Biochemist: Our target is 6-phosphogluconolactonase from Thermoanaerobacterales bacterium, possibly just one domain of it. The binder is an 84-residue minibinder. Both chains are numbered from their first residue.
Target: MGESQAGEIVIHPNNRFIYSSNRTHDSIALFHRNLETGYLKLISCTSCLGKIPRFIELGIDGKQLFVANEESDTINIFSVDEETGELRFSERTIYVGSPVCIIFK
Starting binder: SKKRLLALRLIINPGGTIVAKLDVFDEDNEEDRKEYEEIRKEREKFSPEEFEEAEEKFKEYAKDEESKILLYLLKILRIIIVFN

Predicted structure:
Amino acid sequence: MGESQAGEIVIHPNNRFIYSSNRTHDSIALFHRNLETGYLKLISCTSCLGKIPRFIELGIDGKQLFVANEESDTINIFSVDEETGELRFSERTIYVGSPVCIIFK
Amino acid sequence: SKKRLLALRLIINPGGTIVAKLDVFDEDNEEDRKEYEEIRKEREKFSPEEFEEAEEKFKEYAKDEESKILLYLLKILRIIIVFN
């Protein structure tokens, strides 16, 4: 019922890094989740390098985060720091002809 | 397994701060599925009106940027709201 690996919130395979898109601030919020208690702590907000981040998705191994920006018709690719979860733009952008929402299940 | 079941709880501490607890369950684990179902049943006890009232109460406490971001997570997940 509100579960999704592609969309507005994604959970890293390690269950510790939580990412959420923030359309009102054009950013991706990173939370650390305490593995023992489940409590979340906001760590950082990283610019999505575009407008209206519509969907985010982690790569299979959790080393990359893909951010689809609605207004720019782009997918920006960020690398994920394996120890902190912090995002760094990888200088790679995929240009799409028309923005689409594709949910993998 | 790539599928996880999520339950978000927003909690207002006695000092008025908002904290969030996210339970992450493995869909393929029997004990995890049972625990998730118990949480979902507790959420189902809330009427839509009660849930909306709780959301409005959280908005009154969400004064800093972190709390506002946490409240946004509630709109995405909408599993459980807990007051202390």
How does the starting design sit?

Structural biologist: It lays two strands and a helix on the target. In the binder's second strand, the backbones of A20 and L22 pair with those of the target's L40 and G38, while the L22 side chain packs on target I18, R33 and L40. In the first strand, R4 hydrogen-bonds to target N15 and L6 packs on target I11. The third helix sets I69, L70 and L73 against target F31, and E66 hydrogen-bonds to the backbone of target L42. Everything here, structures and binding changes alike, is predicted by computation; none of it has been measured.

Biochemist: Take K3→V with K21→D. K3 is in the loop before the first strand, and K21 is in the second strand. Does this pair bring about stronger predicted binding than the current lead, which is still the starting design?

Structural biologist: No, predicted binding weakens, and the starting design remains the lead. K21 packs on target G38 and Y39, whereas K3 makes only slight contact with target E3. The variant has no reliably modelled placement, so its new contacts can't be read. A likely factor is that aspartate is short and negative, and gives up the long chain that lysine lays along Y39.

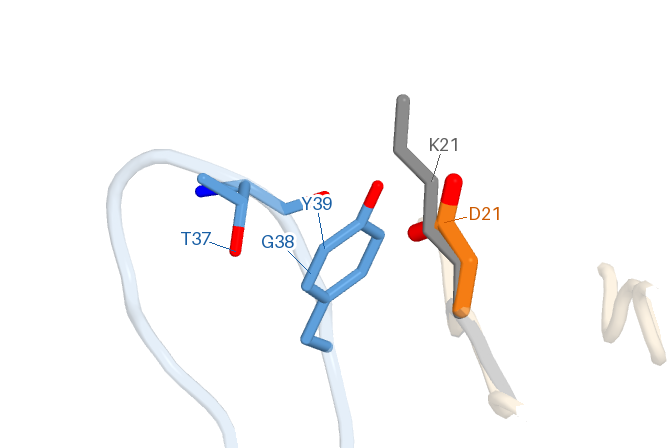
Close-up of K21→D near target T37, G38 and Y39, with the old side chain in gray, the new one in orange and the target's residues in blue. Here and below, any dashes link polar atoms that lie close in one sampled model; the description keeps to bonds found in a majority of the models.

Biochemist: Next, K21→R in the second strand, I69→Q in the third helix and L77→V in the loop after it. Does this variant gain or lose predicted affinity?

Structural biologist: It gains affinity in the predictions, so all three mutations carry forward. R21 keeps the packing on target G38 and Y39. Q69 still packs on target F31 and L42, adds C45, and hydrogen-bonds to target N22. V77 keeps only a slight touch on target I9, but the binder's L6 now packs there. The polar end of glutamine probably suits a spot that has N22 beside greasy neighbors, though the three mutations can't be credited separately.

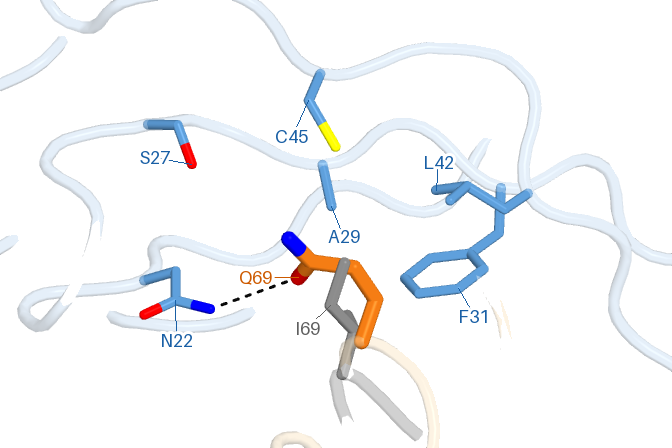
Close-up of I69→Q with target N22, S27, A29, F31, L42 and C45.

Biochemist: Now L5→V in the first strand, V24→P in the second and E65→Y in the third helix. Is this variant a predicted improvement over the current lead?

Structural biologist: No, it's a predicted step backward, and the lead stands. Y65 does pack on target L42 and C45, which E65 only grazed, and P24 still packs on target R33 as V24 did. Elsewhere, L6 loses target I9, Q69 loses F31 and L70 loses L40. Proline has no backbone NH and fits poorly within a strand, so V24→P may be what disturbs the fit.

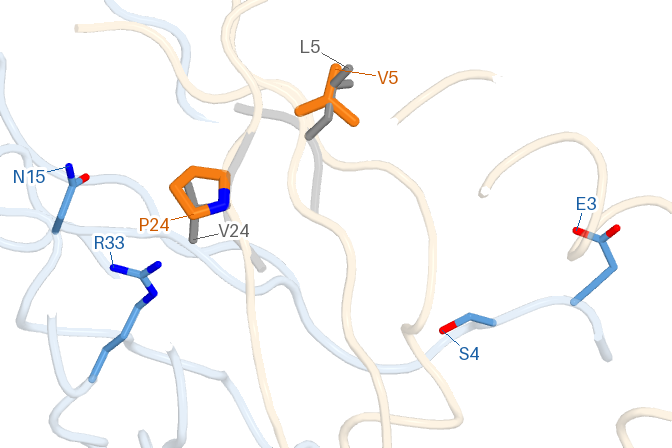
Close-up of V24→P and L5→V with target E3, S4, N15 and R33.

Biochemist: What about K3→E in the first loop, together with A20→Y in the second strand? Would the binder attach better than before?

Structural biologist: No, it is predicted to attach much less well, so neither mutation is kept. Y20 retains the backbone pairing with target L40, and V24 even gains packing on target I11. E3 loses a faint contact with target Q5. The contacts alone don't account for so large a drop; perhaps tyrosine's bulk strains a site that held a small alanine.

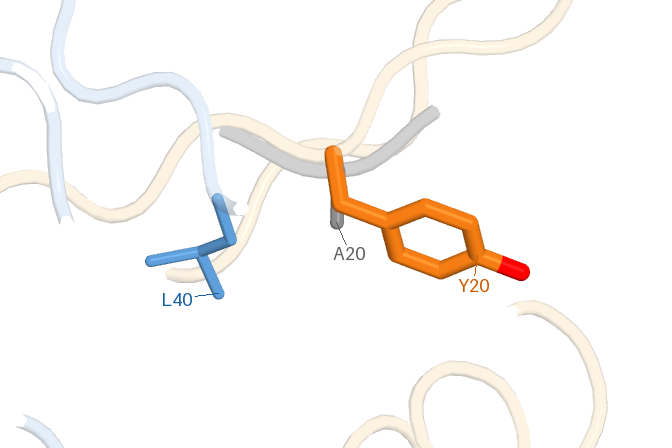
Close-up of A20→Y with target L40.

Biochemist: Then R4→L and L8→M, both in the first strand, plus I76→M near the end of the third helix. In what direction does this move predicted binding?

Structural biologist: Downward, so the lead is unchanged. R4 packs on target I11 and hydrogen-bonds to target N15; L4 keeps the packing but cannot make the hydrogen bond. M76 holds on to target E8 but loses I9, while M8 touches target L40 as slightly as L8 did. Q69 and L73 pick up packing on target A29 and I9, respectively. The lost polar link to N15 is a plausible cause, though I76→M may contribute.

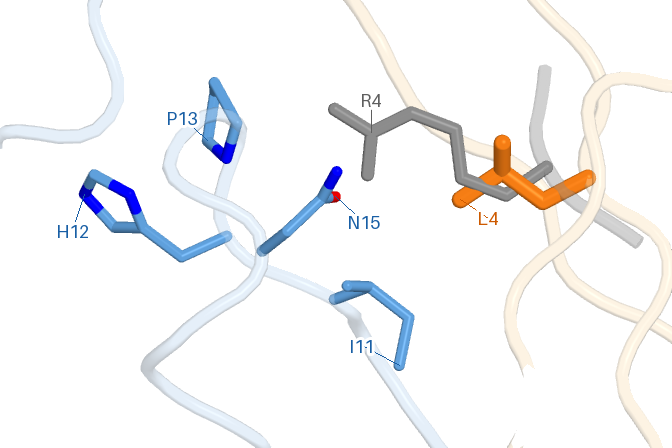
Close-up of R4→L with target I11, H12, P13 and N15.

Biochemist: Consider L6→A in the first strand, R40→E in the first helix and E66→D in the third. Beneficial, detrimental or neutral?

Structural biologist: Detrimental, by prediction, and the lead stays put. L6 packs on target I9 and I11, but A6 only brushes I11 and E3. E66 packs on target L42 and hydrogen-bonds to its backbone; D66 is left with a slight touch. Residue 40 doesn't contact the target either way. Both interface side chains became shorter, which probably leaves them out of reach, and the variant can't say which loss matters more.

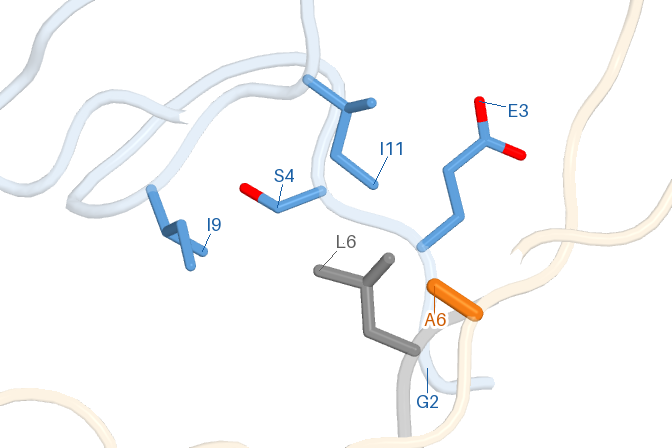
Close-up of L6→A with target G2, E3, S4, I9 and I11.

Biochemist: Now R4→Y in the first strand with L22→V in the second. Is predicted binding stronger than the current lead's?

Structural biologist: No, it is far weaker in the predictions, and neither mutation is adopted. The model finds no dependable placement for this variant. What was at stake is clear: R4's hydrogen bond to target N15, and L22's packing on target I18, R33 and L40. Valine is shorter than leucine and may not fill that pocket, but R4→Y changes at the same time.

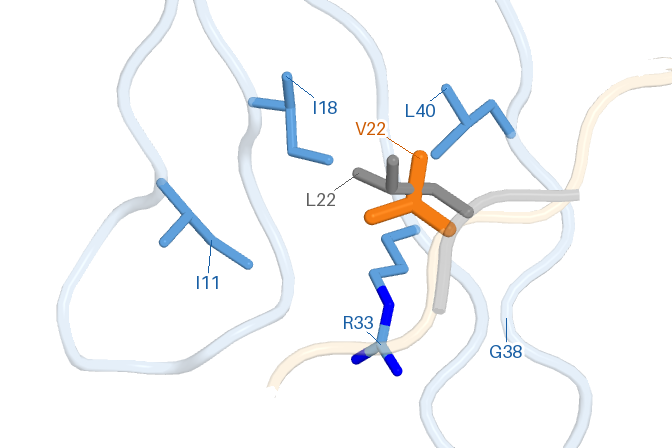
Close-up of L22→V with target I11, I18, R33, G38 and L40.

Biochemist: Next are Y72→K in the third helix and I80→Q in the third strand. Does the variant lose or gain predicted affinity?

Structural biologist: It gains predicted affinity, and both mutations join the lead. Y72 packs on target N22. K72 keeps that packing and adds hydrogen bonds to target N22 and H25. Residue 80 has no steady target contact before or after. A flexible, charged lysine seems to suit this polar edge better than tyrosine, although I80→Q could contribute in some way the contacts don't show.

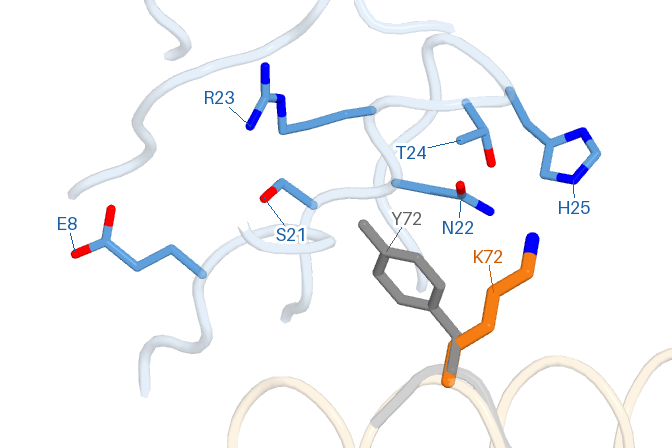
Close-up of Y72→K with target E8, S21, N22, R23, T24 and H25.

Biochemist: Let's try R4→T in the first strand, V24→Y in the second and L73→I in the third helix. Is that a predicted improvement?

Structural biologist: No, it's a large predicted step backward, and the lead is retained. Again the placement is too uncertain to read new contacts. In the lead, R4 hydrogen-bonds to target N15 and to the backbone of target I11, V24 packs on target R33, and L73 packs on target F31. Threonine is too short to replace arginine's reach, which may be part of the problem, but three contact positions changed together.

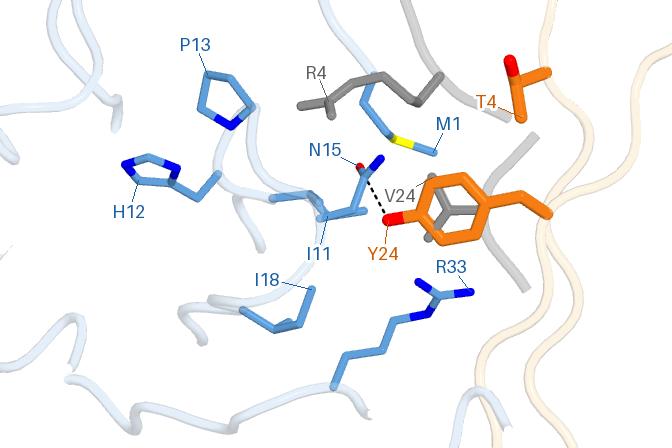
Close-up of V24→Y and R4→T with target M1, I11, H12, P13, N15, I18 and R33.

Biochemist: And A20→E and L22→Y in the second strand, with Q69→K in the third helix? Would the binder attach better?

Structural biologist: No, much less well according to the predictions, so the lead holds. There is no trustworthy placement here either. A20 and L22 sit in the strand that pairs with the target, and Q69 packs on target F31, L42 and C45. One likely difficulty is size: tyrosine is much larger than the leucine held between target I18, R33 and L40. The other two mutations may be just as costly.

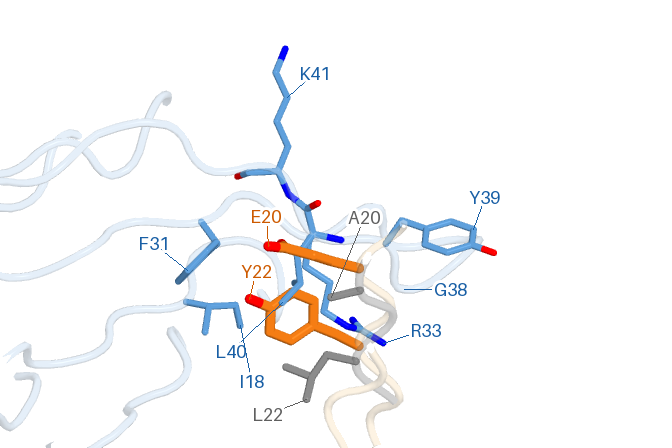
Close-up of L22→Y and A20→E, with the variant laid onto the earlier design's pose, near target I18, F31, R33, G38, Y39, L40 and K41.

Biochemist: Now R21→K in the second strand, F58→M in the second helix and K72→Y in the third. Two of these restore starting residues. Which way does predicted binding move?

Structural biologist: Downward, so R21, F58 and K72 all stay. K21 packs on target G38 and Y39 as arginine did, and also reaches T37. Y72 still packs on target N22 but loses the hydrogen bonds to N22 and H25. F58 isn't at the interface. The loss of lysine's polar contacts is the most visible change, and it agrees with the earlier gain from Y72→K, though neither variant isolates it.

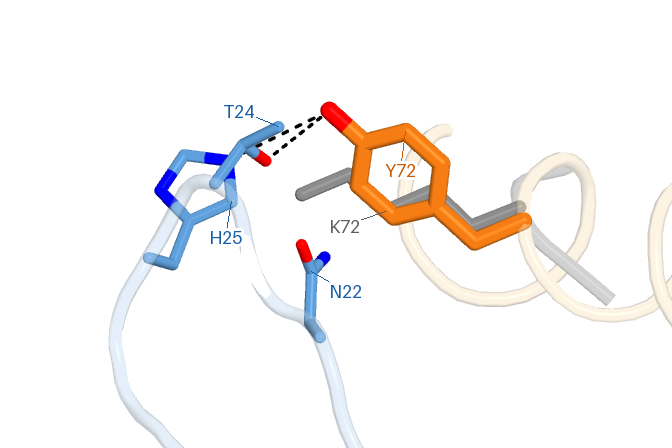
Close-up of K72→Y with target N22, T24 and H25.

Biochemist: Next, R4→A in the first strand, L70→E in the third helix and V77→A in the loop beyond it. Which label fits?

Structural biologist: Detrimental, and strongly so in the predictions; the lead is untouched. The variant can't be placed with confidence. Alanine can't make R4's hydrogen bonds, and L70 packs on target F31 and L40, while V77 packs on target I9. Putting glutamate's negative charge against F31 and L40 is probably unfavorable, but the shares of the three mutations can't be separated.

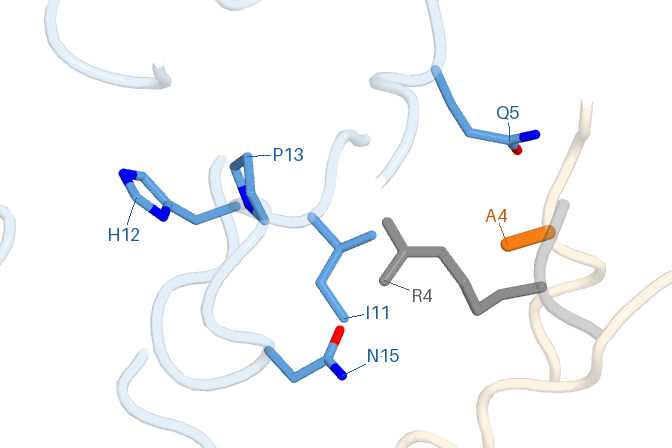
Close-up of R4→A with target Q5, I11, H12, P13 and N15.

Biochemist: How about V24→I in the second strand, N29→S in a loop and V82→L in the third strand? Is predicted binding stronger?

Structural biologist: Yes, stronger binding is predicted, and this variant becomes the current lead. V24 packs on target R33; I24 keeps that and adds target I11 and N15. Residues 29 and 82 have no steady contact with the target. Some contacts are given up: R4's hydrogen bond to the backbone of target I11, and K72's to target N22. Isoleucine's extra carbon probably fills space that valine leaves open, though the other two mutations can't be ruled out as contributors.

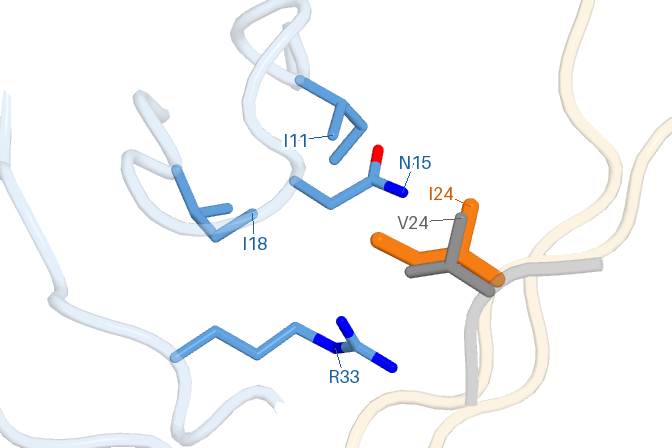
Close-up of V24→I with target I11, N15, I18 and R33.

Biochemist: Then R9→Q and L10→I in the first strand, with V19→E in the second. Does predicted affinity rise or fall?

Structural biologist: It falls a long way in the predictions, and none of the three is kept. Residues 9 and 10 don't contact the target. E19 still packs on target Y39, as V19 does, and R21 and L73 even gain packing on target T37 and I9, while L70 loses L40. The contacts explain little of this. A charged group may simply be less at ease than valine against Y39's ring.

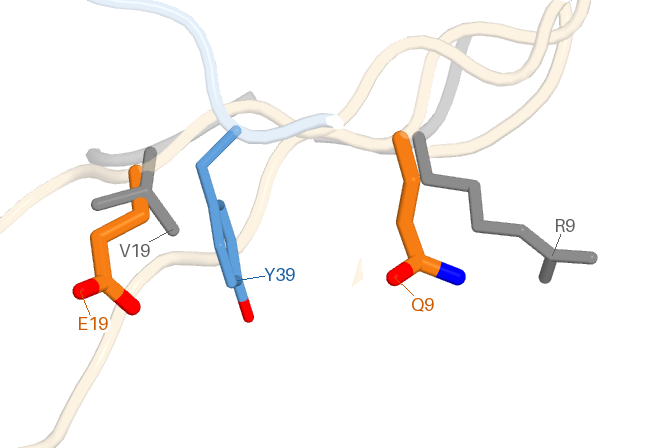
Close-up of V19→E and R9→Q with target Y39.

Biochemist: What about K3→G in the first loop, K57→E in the second helix and D64→S in the loop before the third helix? Is that an improvement?

Structural biologist: No, the prediction is a step backward, so the lead keeps K3, K57 and D64. None of these positions has a steady contact with the target, before or after, and the rest of the interface is essentially unchanged. The contacts offer no explanation, and I'd leave it there.

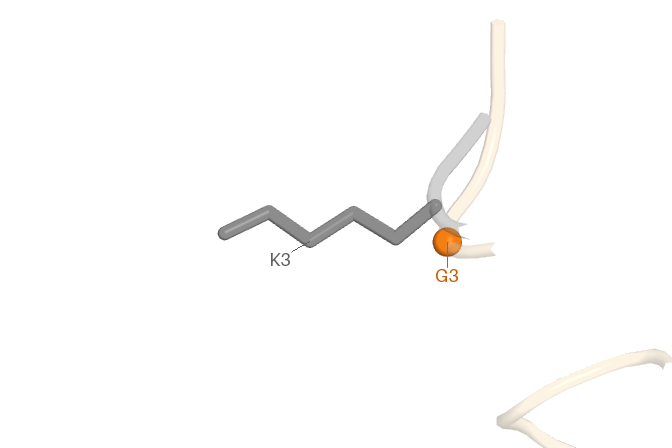
Close-up of K3→G, where no target residue is close enough to be drawn.

Biochemist: V19→E comes up again, this time with I79→H and F83→H in the third strand. Would the binder attach better?

Structural biologist: No, it is predicted to attach far less well, and the lead remains. E19 packs on target Y39 just as V19 does, and L73 gains target I9. Positions 79 and 83 don't touch the target. As before, the contacts don't reveal the cause. V19→E is shared by two variants with large predicted losses, which makes it suspect, but the histidines might instead upset the binder's own fold.

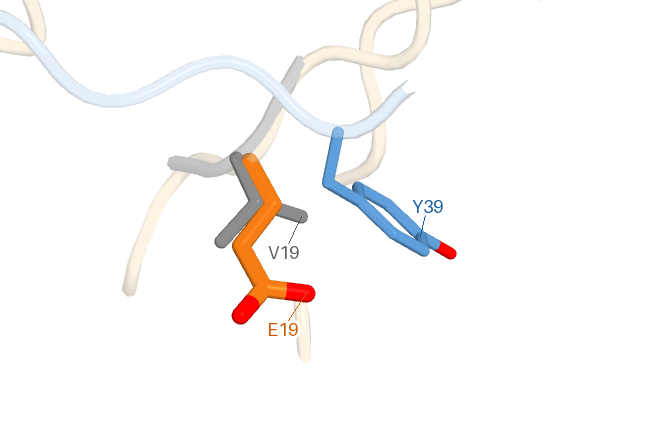
Close-up of V19→E with target Y39.

Biochemist: And D23→L in the second strand, with Q69→N and L73→I in the third helix? In what direction does predicted binding go?

Structural biologist: Sharply downward, so the lead is kept. N69 still packs on target F31 but loses L42 and C45. I73 keeps F31 and adds I9, L23 grazes target R33 as D23 did, and R21 gains a hydrogen bond to the backbone of target T37. K72, though, loses its hydrogen bond to target H25. Asparagine is one carbon shorter than glutamine, which may explain the lost packing, but not necessarily the whole drop.

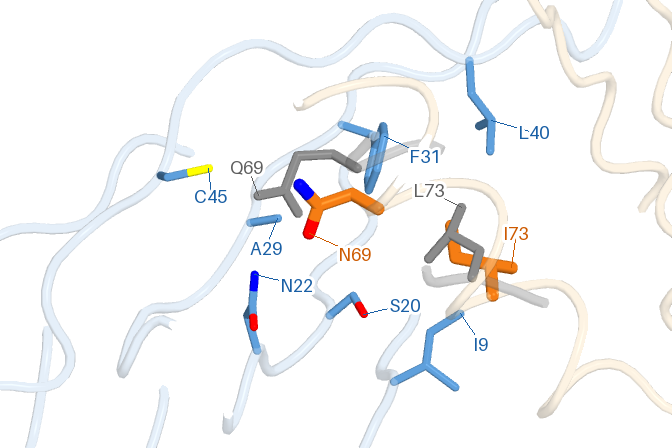
Close-up of Q69→N and L73→I with target I9, S20, N22, A29, F31, L40 and C45.

Biochemist: So which design finishes as the overall best?

Structural biologist: The variant that brought in V24→I, N29→S and V82→L. It also carries K21→R, I69→Q, L77→V, Y72→K and I80→Q, and it is predicted to bind far better than the starting design.
Final binder: SKKRLLALRLIINPGGTIVARLDIFDEDSEEDRKEYEEIRKEREKFSPEEFEEAEEKFKEYAKDEESKQLLKLLKIVRIQILFN

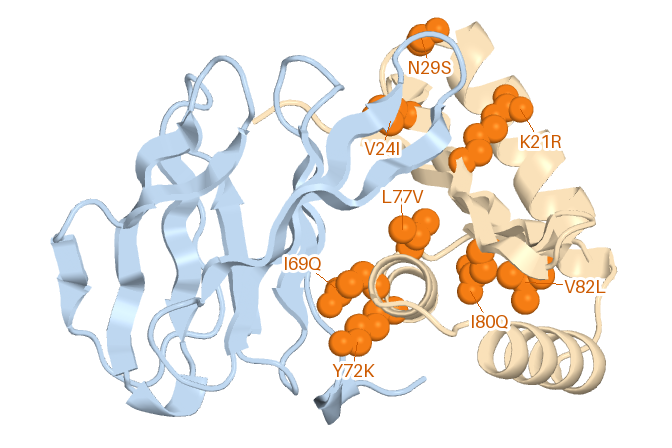
The whole final complex, with the target in pale blue, the binder in pale orange and the side chains that differ from the start shown as orange spheres.

Biochemist: What, then, does this target want from a binder?

Structural biologist: The predictions favor a second strand that pairs with the target's G38 and L40 through the backbones of L22 and A20. Position 22 favors leucine, since variants with valine or tyrosine there fare far worse. Position 20 seems to want something small, and position 24 a compact aliphatic side chain, with isoleucine ahead of valine; proline and tyrosine appear in losing variants. At 21, a long basic side chain suits G38 and Y39, with arginine perhaps preferable to lysine. At 19, valine looks safer than glutamate.

Biochemist: And the first strand and the third helix?

Structural biologist: In the first strand, keep R4 for its hydrogen bond to target N15; leucine, tyrosine, threonine and alanine all appear in losing variants. Keep L6 for I9 and I11. On the helix, L70 and L73 offer grease to F31, and I76 to I9. E66 reaches the backbone of L42, Q69 spans F31, L42 and C45, and K72 suits the polar edge at N22 and H25. What to avoid is shortening these side chains, placing negative charge against Y39, F31 or L40, and crowding the pairing strand. Most of these mutations were tried in company, so each preference is a predicted lean rather than a settled rule. Nor is a residue far from the target automatically free to change: the variant altering only K3, K57 and D64 was predicted to be worse with no contact to explain it.